Engineer: The target is a rhodanese-like domain-containing protein from Rhodococcus, and the sequence may be just one domain of it. The binder is a nanobody. Both chains are numbered sequentially as shown.

Target sequence: MVELNSGSSVAPEVAHQVVSDGGMLIDVRRVATREEAGVINGAISVLKPDVTIRFGSGGDLEHAARDRPIVVFCTSEGGSGPVVEQLAAMGFTPVVHVSGGYPAWRGAGLDPLPESATGSWS

Starting nanobody: QVQLVESGGGLVQAGGSLRLSCAASGSLSSFSRMGWYRQAPGKERELVAAIYILAGLTYYADSVKGRFTISRDNAKNTVYLQMNSLKPEDTAVYYCAARDRRSGELYWGQGTQVTVSS

Structure prediction before any mutation:
């Protein structure tokens, strides 16, 4: 049984399992990067400067359950790591990111995320 | 209506062990996640350990890693929390929780007191 460690990076297959089982997938790449490289259907786009605003008081993600697993990705772990730390500081747990970032997710040949991955976890 | 029945709480000296049980009224396969939360006096309820039923993943809070182990017995529709090397700061009411896979509804047990004396 694979142990999910908050703050760590996880293989794309593990991230996919987390999100498929109700976790939230957060894309923190810049708009231009998403336009050039593509997106993951079911991911919520959150620009890095907007994390506190979106998840904070009055933000559209304020009511996300603090115990809902969050998977963050950027082009690389260097880009997503700070966001993982920021979300953990806001009380979310577990928070992980994708080892190898978007390119690794893309290269893993994963099935599309289920419809349940796009819903609110209340 | 899902029912969760907790047992195994009590008073134990620091360094001791307890095993909590949470029996569900139905199959564990109907849940996306089962787990244990705890709430100490004056603190918010926190997730301690969880098992993601279909994914086969486990989660532990940093404060309990290496000391607590979550496990399941599908035949008994039961999830366990083995708590070893208990510390006074583990004193709390422990709640079992299960999230329904289809509706997303979160069901709670009534809680069991764990008190760790020094």
């Amino acid at each position: 049984m694979v142990e999910l460690n908050s703050g760590s990076s996880v293989a794309p297959e593990v991230a996919h399992q987390v999100v498929s089982d109700g976790g939230m997938l957060i894309d923190v790449r810049r708009v231009a990067t998403r336009e050039e490289a593509g997106v993951i259907n079911g991911a919520i786009s959150v620009l890095k400067p907007d994390v506190t605003i979106r998840f904070g008081s009055g933000g559209d993600l304020e009511h996300a359950a603090r115990d809902r697993p969050i998977v963050v990705f950027c082009t690389s772990e260097g880009g997503s790591g700070p966001v993982v730390e920021q979300l953990a500081a806001m009380g979310f747990t577990p928070v992980v990111h994708v080892s190898g970032g978007y390119p690794a997710w893309r290269g893993a040949g994963l099935d599309p995320l289920p419809e349940s991955a796009t819903g609110s976890w209340s | 209506q899902v029912q969760l029945v907790e047992s195994g709480g009590g008073l134990v000296q620091a360094g001791g062990s307890l095993r909590l049980s949470c029996a569900a009224s139905g199959s564990l396969s109907s849940f996306s996640r089962m787990g244990w939360y705890r709430q100490a006096p004056g603190k918010e309820r926190e997730l301690v350990a969880a098992i993601y039923i279909l994914a086969g993943l486990t989660y532990y809070a940093d404060s309990v890693k290496g000391r607590f182990t979550i496990s399941r017995d599908n035949a008994k529709n039961t999830v366990y929390l083995q708590m070893n090397s208990l510390k006074p700061e583990d004193t709390a009411v422990y709640y079992c929780a299960a999230r329904d896979r289809r509706s997303g509804e979160l069901y709670w047990g009534q809680g069991t007191q764990v008190t760790v004396s020094s």

What does the site look like?

Analyst: It combines the target's first six residues, Met1 to Ser6, with a helical stretch around Val14, Gln17, Val18 and Asp21, and with loops holding Asp67, Pro69, Thr93, Pro94 and Trp121. So it offers greasy patches, exposed rings and a few acids. The nanobody's second loop, CDR2, lies along the target's opening strand and helix, while CDR1 and CDR3 face Asp67 and Trp121. Structures and outcomes alike are computed: a prediction model's score for the interface sets each verdict, and no assay is involved.

Engineer: Start in CDR2, with threonine 58 to valine. Thr58 packs on the target's Met1 and pairs backbone to backbone with its Val2 and Leu4. What happens?

Analyst: The mutant comes out level with the parent in the prediction, so the parent stays. Its pose isn't predicted confidently, so new contacts can't be read. Valine is close to threonine in size, and the pairing belongs to the backbone, which probably explains why losing the hydroxyl costs little.

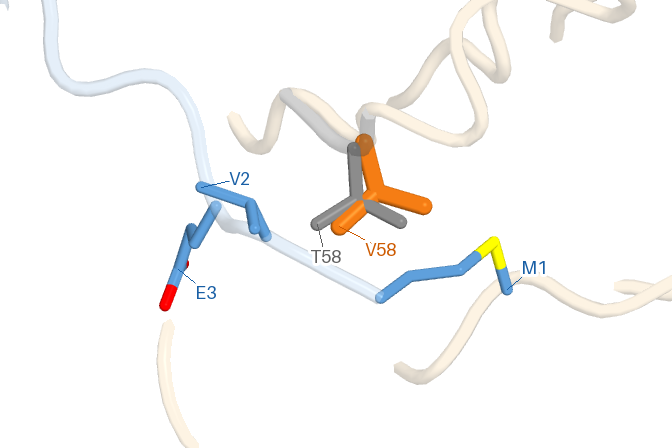
Threonine 58 to valine, with the old side chain in gray, the new one in orange and the target's Met1, Val2 and Glu3 in blue. Only one of the repeated predictions is pictured each time, with dashes for its possible hydrogen bonds; a bond that most other predictions lack is treated as absent in the text.

Engineer: Next, tyrosine 52 to aspartate, also in CDR2. Tyr52 packs on the target's Pro69.

Analyst: This mutant falls behind in the prediction, and the parent is kept. The model gives no trustworthy placement for Asp52. The likely reason is that a small, charged side chain can't replace a broad aromatic ring against proline.

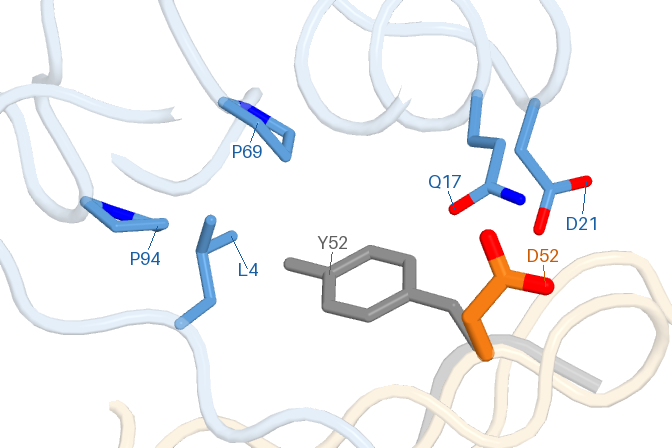
Tyrosine 52 to aspartate, laid onto the earlier design's pose, near the target's Leu4, Gln17, Asp21, Pro69 and Pro94.

Engineer: In CDR3, take arginine 99 to glutamine. Arg99 packs on the target's Trp121 and hydrogen-bonds to the backbone of its Ser122.

Analyst: A poorer predicted binder, so the parent is unchanged. The mutant's contacts are too uncertain to list. Glutamine is shorter and uncharged, so it probably can't cover the tryptophan and reach Ser122 as arginine does.

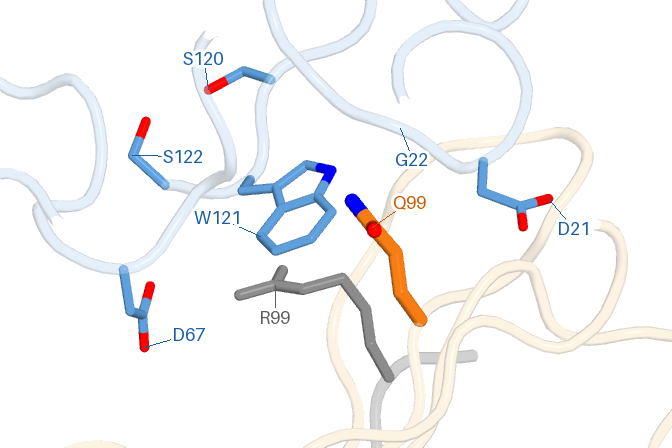
Arginine 99 to glutamine, near the target's Asp21, Gly22, Asp67, Ser120, Trp121 and Ser122.

Engineer: Back in CDR2, glycine 56 to threonine. Gly56 has no side chain, but its backbone pairs with that of the target's Val2.

Analyst: There is a predicted loss, and the mutation is dropped. Where Thr56 settles is unclear. A plausible reading is that the added bulk is unwelcome where the two backbones run so close.

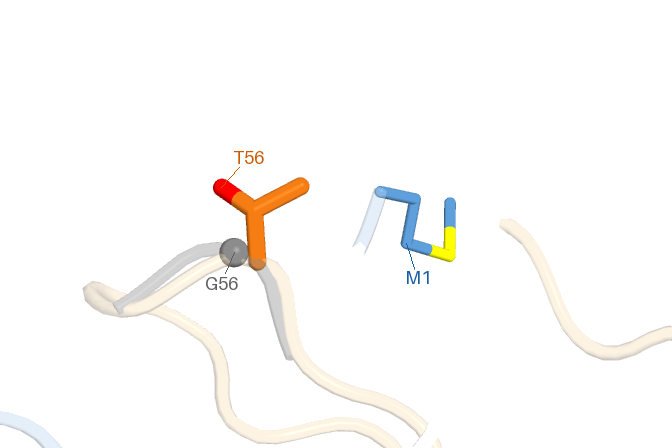
Glycine 56 to threonine, near the target's Met1.

Engineer: What about isoleucine 53 to tyrosine? Ile53 is in CDR2 too, and only grazes the target's Asp21.

Analyst: The mutant comes out behind, and the parent stands. No reliable pose shows what Tyr53 does, and so slight an original contact doesn't explain the loss.

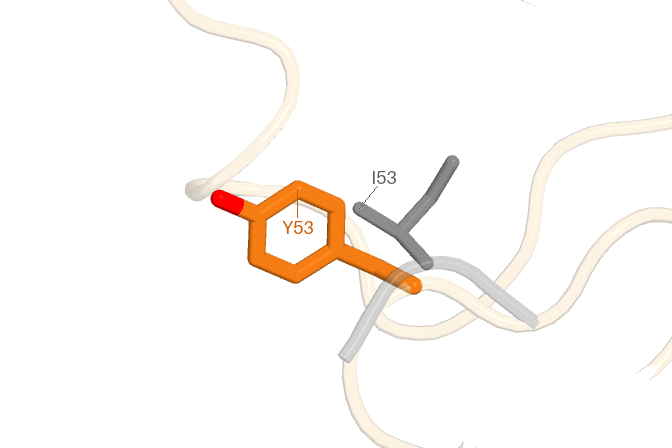
Isoleucine 53 to tyrosine, with no target residue close enough to be drawn.

Engineer: Then the same position made smaller: isoleucine 53 to alanine, from the same parent and the same faint touch on Asp21.

Analyst: Again a poorer predicted binder, and again not carried forward. The pose is uncertain here as well. Since both a larger and a smaller side chain lose, isoleucine's size may suit the loop itself, but the contacts can't confirm that.

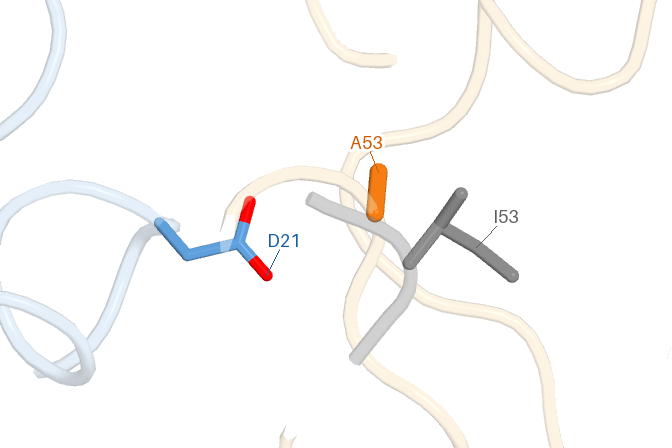
Isoleucine 53 to alanine, near the target's Asp21.

Engineer: In CDR3, leucine 106 to arginine. Leu106 has no steady contact with the target.

Analyst: This one comes out ahead in the prediction and becomes the new parent. Arg106 forms a salt bridge with the target's Asp67, a natural match of opposite charges and the likely source of the gain. Elsewhere, the binder's Ser32 now packs on the target's Asp21, while Gly56 loses its backbone pairing with Val2.

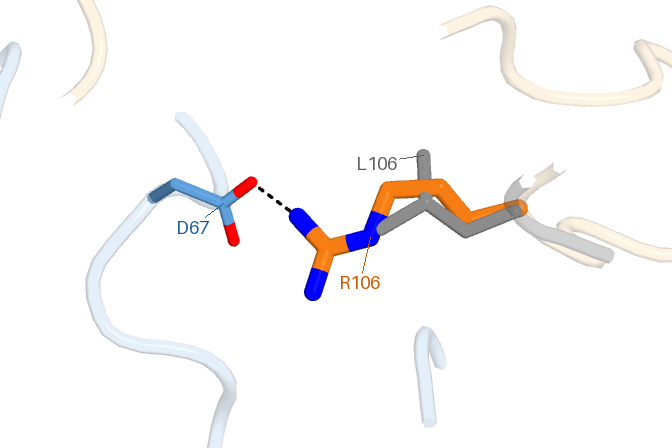
Leucine 106 to arginine, near the target's Asp67.

Engineer: With Arg106 in the parent, consider leucine 57 to isoleucine in CDR2. Leu57 packs on the target's Val2 and Val14.

Analyst: A predicted gain, so the parent now carries Ile57 as well. The new side chain packs on Val2 and Leu4, while the binder's Ile51 lets go of Met1. Both residues are greasy and equal in size, so the preference presumably lies in shape, though the contacts don't settle it.

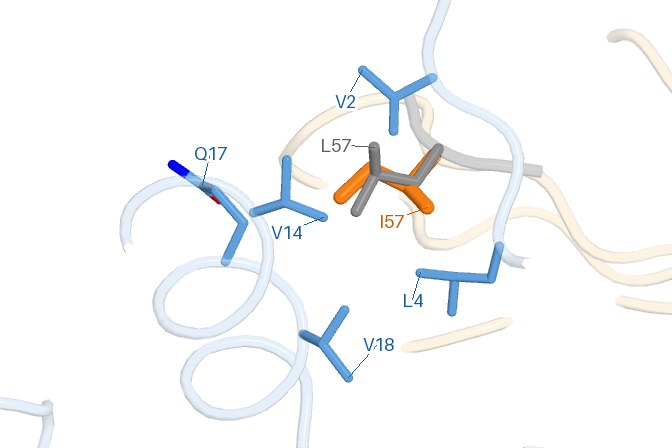
Leucine 57 to isoleucine, near the target's Val2, Leu4, Val14, Gln17 and Val18.

Engineer: Now CDR1, arginine 33 to tyrosine. Arg33 has a salt bridge with the target's Asp67, a hydrogen bond to that residue's backbone, and packing on Trp121.

Analyst: The mutant is a better predicted binder and replaces the parent. Tyr33 packs on the target's Gly22, Pro69 and Trp121, and the binder's Ser32 also comes to rest on Trp121. An aromatic ring suits proline and tryptophan, and Arg106 still answers Asp67's charge, which may be why giving up Arg33 is affordable.

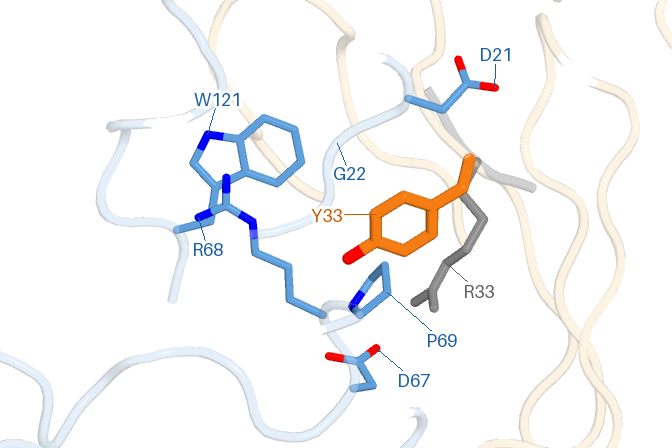
Arginine 33 to tyrosine, near the target's Asp21, Gly22, Asp67, Arg68, Pro69 and Trp121.

Engineer: At the end of CDR2, tyrosine 59 to histidine. Tyr59 hydrogen-bonds to the target's Thr93 and packs on Pro94.

Analyst: It's a tie in the prediction, and the parent stays. His59 keeps both contacts and adds a hydrogen bond to the backbone of the target's Leu4. Histidine is also aromatic and polar, which fits its holding level, but the extra bond brings no visible benefit.

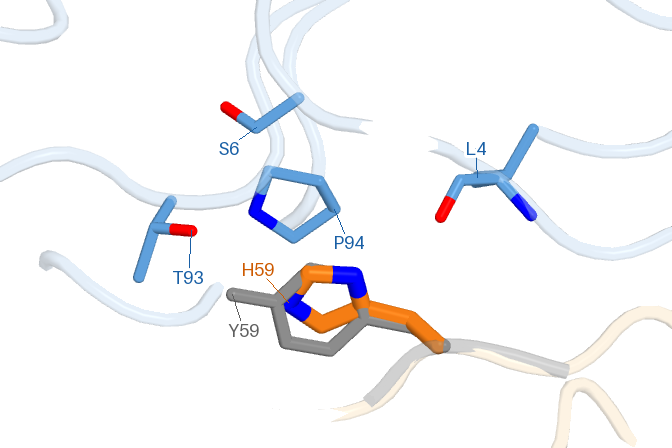
Tyrosine 59 to histidine, near the target's Leu4, Ser6, Thr93 and Pro94.

Engineer: Here is a double mutant: glycine 56 to alanine with arginine 106 to glutamine. In this parent Gly56 only brushes the target's Met1 and Val2, and Arg106 holds the salt bridge with Asp67.

Analyst: The pair falls far behind, and neither mutation is kept. No dependable pose comes with it. Glutamine has no charge to pair with Asp67, which probably hurts, but the share owed to Ala56 can't be separated.

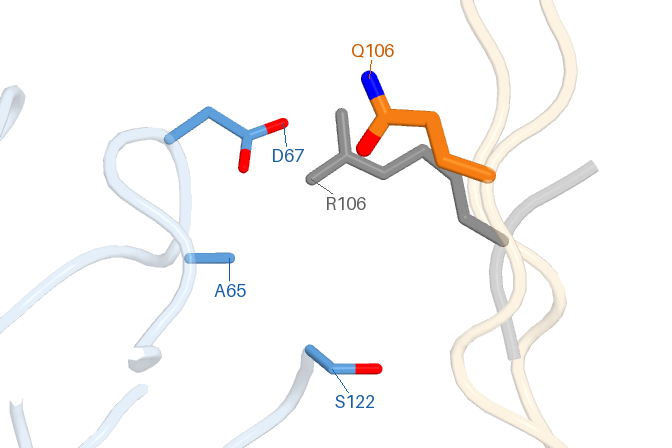
Arginine 106 to glutamine, from the double mutant, near the target's Ala65, Asp67 and Ser122.

Engineer: Position 58 again, this time threonine 58 to serine. Thr58 still pairs backbone to backbone with the target's Val2 and Leu4.

Analyst: A large predicted loss, so the parent keeps Thr58. Ser58 preserves that pairing and even packs on Met1. What disappears lies elsewhere: Ser32 leaves the target's Asp21, and Tyr33 leaves Gly22 and Trp121. Serine lacks threonine's methyl group, but the contacts don't show how so small a change reaches CDR1.

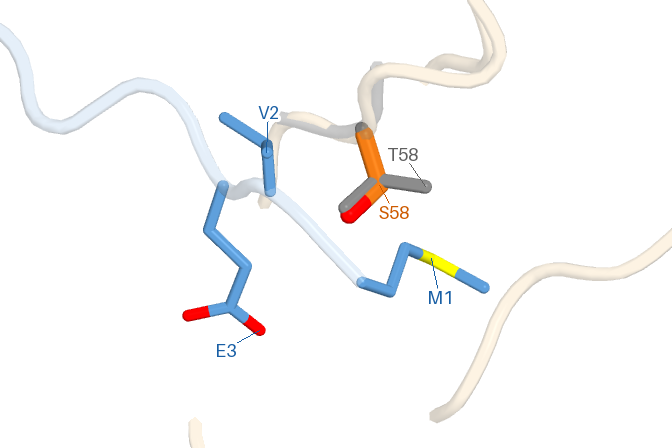
Threonine 58 to serine, near the target's Met1, Val2 and Glu3.

Engineer: And tyrosine 59 to glutamate? Tyr59 has the same contacts as before, Thr93 and Pro94.

Analyst: This mutant comes out far behind and is set aside. Its position can't be trusted in detail. Unlike histidine, glutamate has no ring to lay against proline, and that is the probable cause.

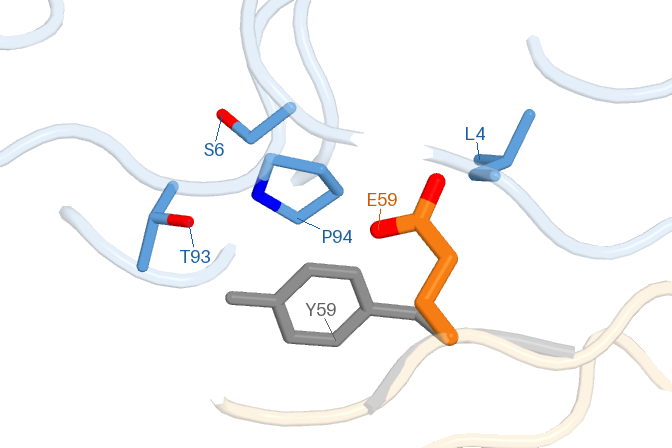
Tyrosine 59 to glutamate, laid onto the earlier design's pose, near the target's Leu4, Ser6, Thr93 and Pro94.

Engineer: Isoleucine 57 to glutamine. In the current parent, Ile57 packs on the target's Val2, Leu4 and Gln17.

Analyst: Another large predicted loss, with Ile57 retained. The model doesn't settle on a pose for Gln57. A polar side chain is likely a poor partner for the greasy surface of Val2 and Leu4.

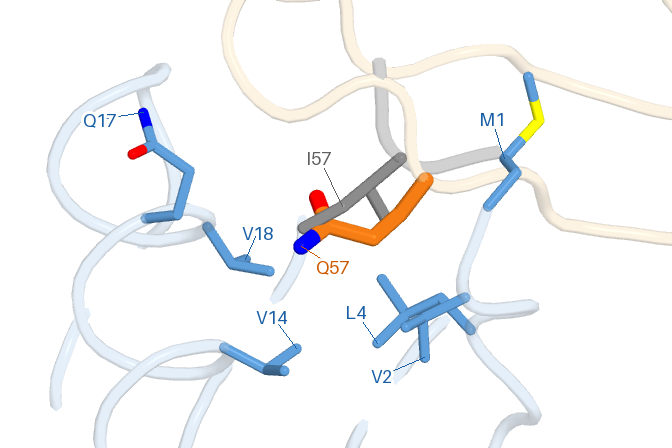
Isoleucine 57 to glutamine, near the target's Met1, Val2, Leu4, Val14, Gln17 and Val18.

Engineer: Another pair: isoleucine 57 to valine and arginine 106 to glutamate. Ile57 has the packing just described, and Arg106 the salt bridge with Asp67.

Analyst: The double mutant is a much poorer predicted binder, and the parent doesn't change. Its contacts remain unresolved. Glutamate would set one negative charge against another at Asp67, a likely problem, but valine's slightly smaller side chain may contribute too.

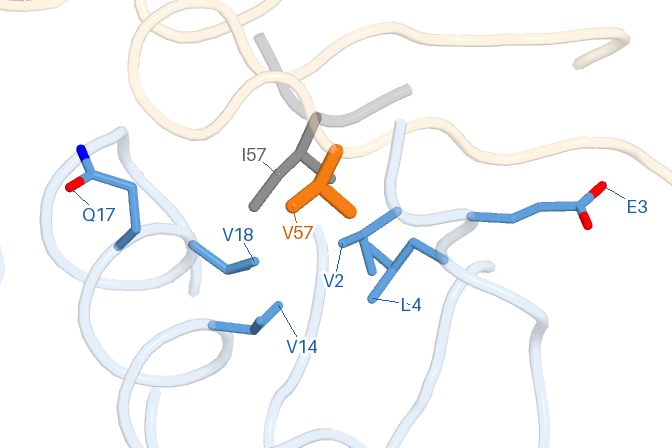
Isoleucine 57 to valine, from the double mutant, near the target's Val2, Glu3, Leu4, Val14, Gln17 and Val18.

Engineer: Two neighbors together: glycine 56 to leucine and isoleucine 57 to tyrosine. Gly56 lightly touches Met1 and Val2; Ile57 sits on Val2, Leu4 and Gln17.

Analyst: The prediction puts this pair far behind, and the parent holds. No firm pose emerges. Both mutations add considerable bulk against the target's opening strand, so crowding is a fair guess, with no way to say which matters more.

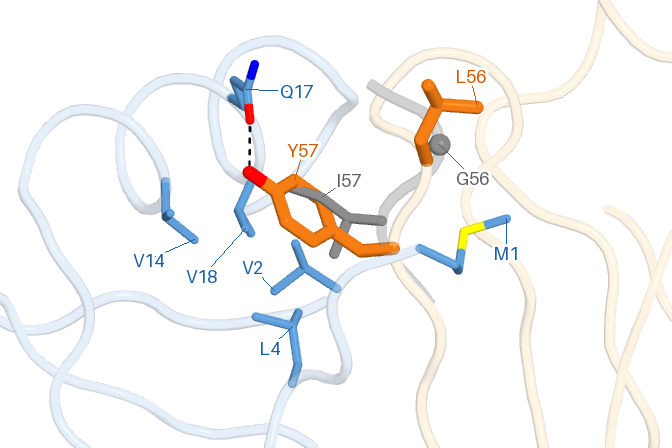
Glycine 56 to leucine and isoleucine 57 to tyrosine, near the target's Met1, Val2, Leu4, Val14, Gln17 and Val18.

Engineer: Next, alanine 55 to serine with threonine 58 to valine. Ala55 packs on the target's Gln17 and its backbone hydrogen-bonds to Asp21; Thr58 has its backbone pairing with Val2 and Leu4.

Analyst: The double mutant comes out ahead and becomes the parent. Ser55 keeps both earlier contacts and adds a hydrogen bond to Asp21, while Val58 keeps the pairing and packs on the target's Glu3. A salt bridge between the binder's Arg99 and Asp67 is lost. Serine's hydroxyl suits an acid, and valine 58 alone only tied in an earlier parent, but that doesn't prove serine earns the gain.

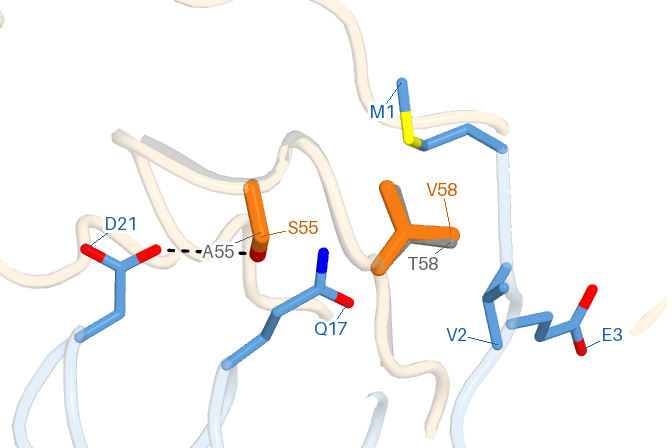
Alanine 55 to serine and threonine 58 to valine, near the target's Met1, Val2, Glu3, Gln17 and Asp21.

Engineer: Finally, isoleucine 57 to asparagine with glycine 104 to asparagine in CDR3. Ile57 packs on Val2, Leu4 and Gln17, and Gly104 barely meets the target's Trp121.

Analyst: A large predicted loss, and both mutations are rejected. The pose is too doubtful to read. Asparagine 57 puts a polar group against greasy residues, which probably matters, though Asn104's part is unknown.

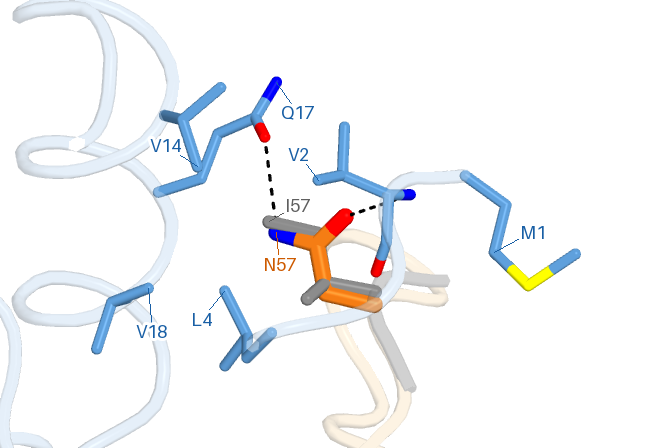
Isoleucine 57 to asparagine, from the double mutant, near the target's Met1, Val2, Leu4, Val14, Gln17 and Val18.

Engineer: So which design is best overall?

Analyst: The last parent, carrying Tyr33, Ser55, Ile57, Val58 and Arg106. It is predicted to be far better than the starting nanobody, with a confident interface.

Final nanobody: QVQLVESGGGLVQAGGSLRLSCAASGSLSSFSYMGWYRQAPGKERELVAAIYILSGIVYYADSVKGRFTISRDNAKNTVYLQMNSLKPEDTAVYYCAARDRRSGERYWGQGTQVTVSS

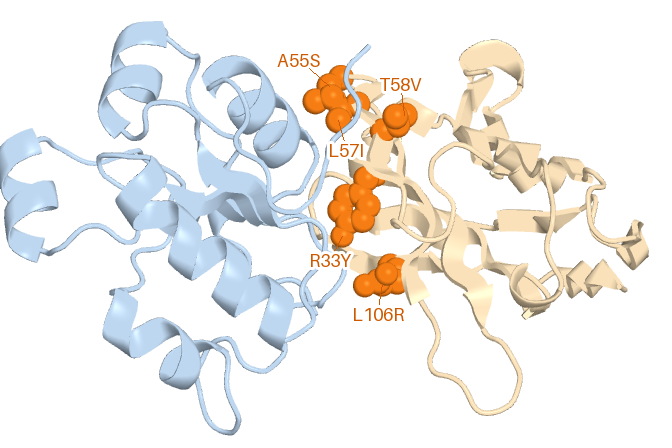
The whole final complex, with the target in pale blue, the binder in pale orange and the side chains that differ from the start as orange spheres.

Engineer: What does this target want from a binder?

Analyst: The predictions favor a greasy, branched side chain at binder position 57, against the target's Val2 and Leu4. Isoleucine beats leucine there, and glutamine does badly; valine, tyrosine and asparagine also fail, but only in pairs. Next door, glycine 56 looks best left alone: threonine loses by itself, and alanine and leucine sit in losing pairs.

Position 58 supports backbone pairing with the target's first residues. Threonine or valine serves, while serine falls far behind for reasons the contacts leave open.

Rings are favored near the target's prolines: tyrosine at 52 and 33, and tyrosine or histidine at 59. Acids at 52 and 59 are to be avoided. Tyr33 wins in a parent where Arg106 already meets Asp67, so that swap may depend on it.

For the charges, the predictions favor arginine at 106 facing Asp67; neutral or acidic replacements appear only in losing pairs. Arginine also suits 99, beside Trp121 and Ser122. Serine at 55, near Asp21, is promising but untested apart from Val58. Isoleucine 53 is best kept, though its contacts don't say why.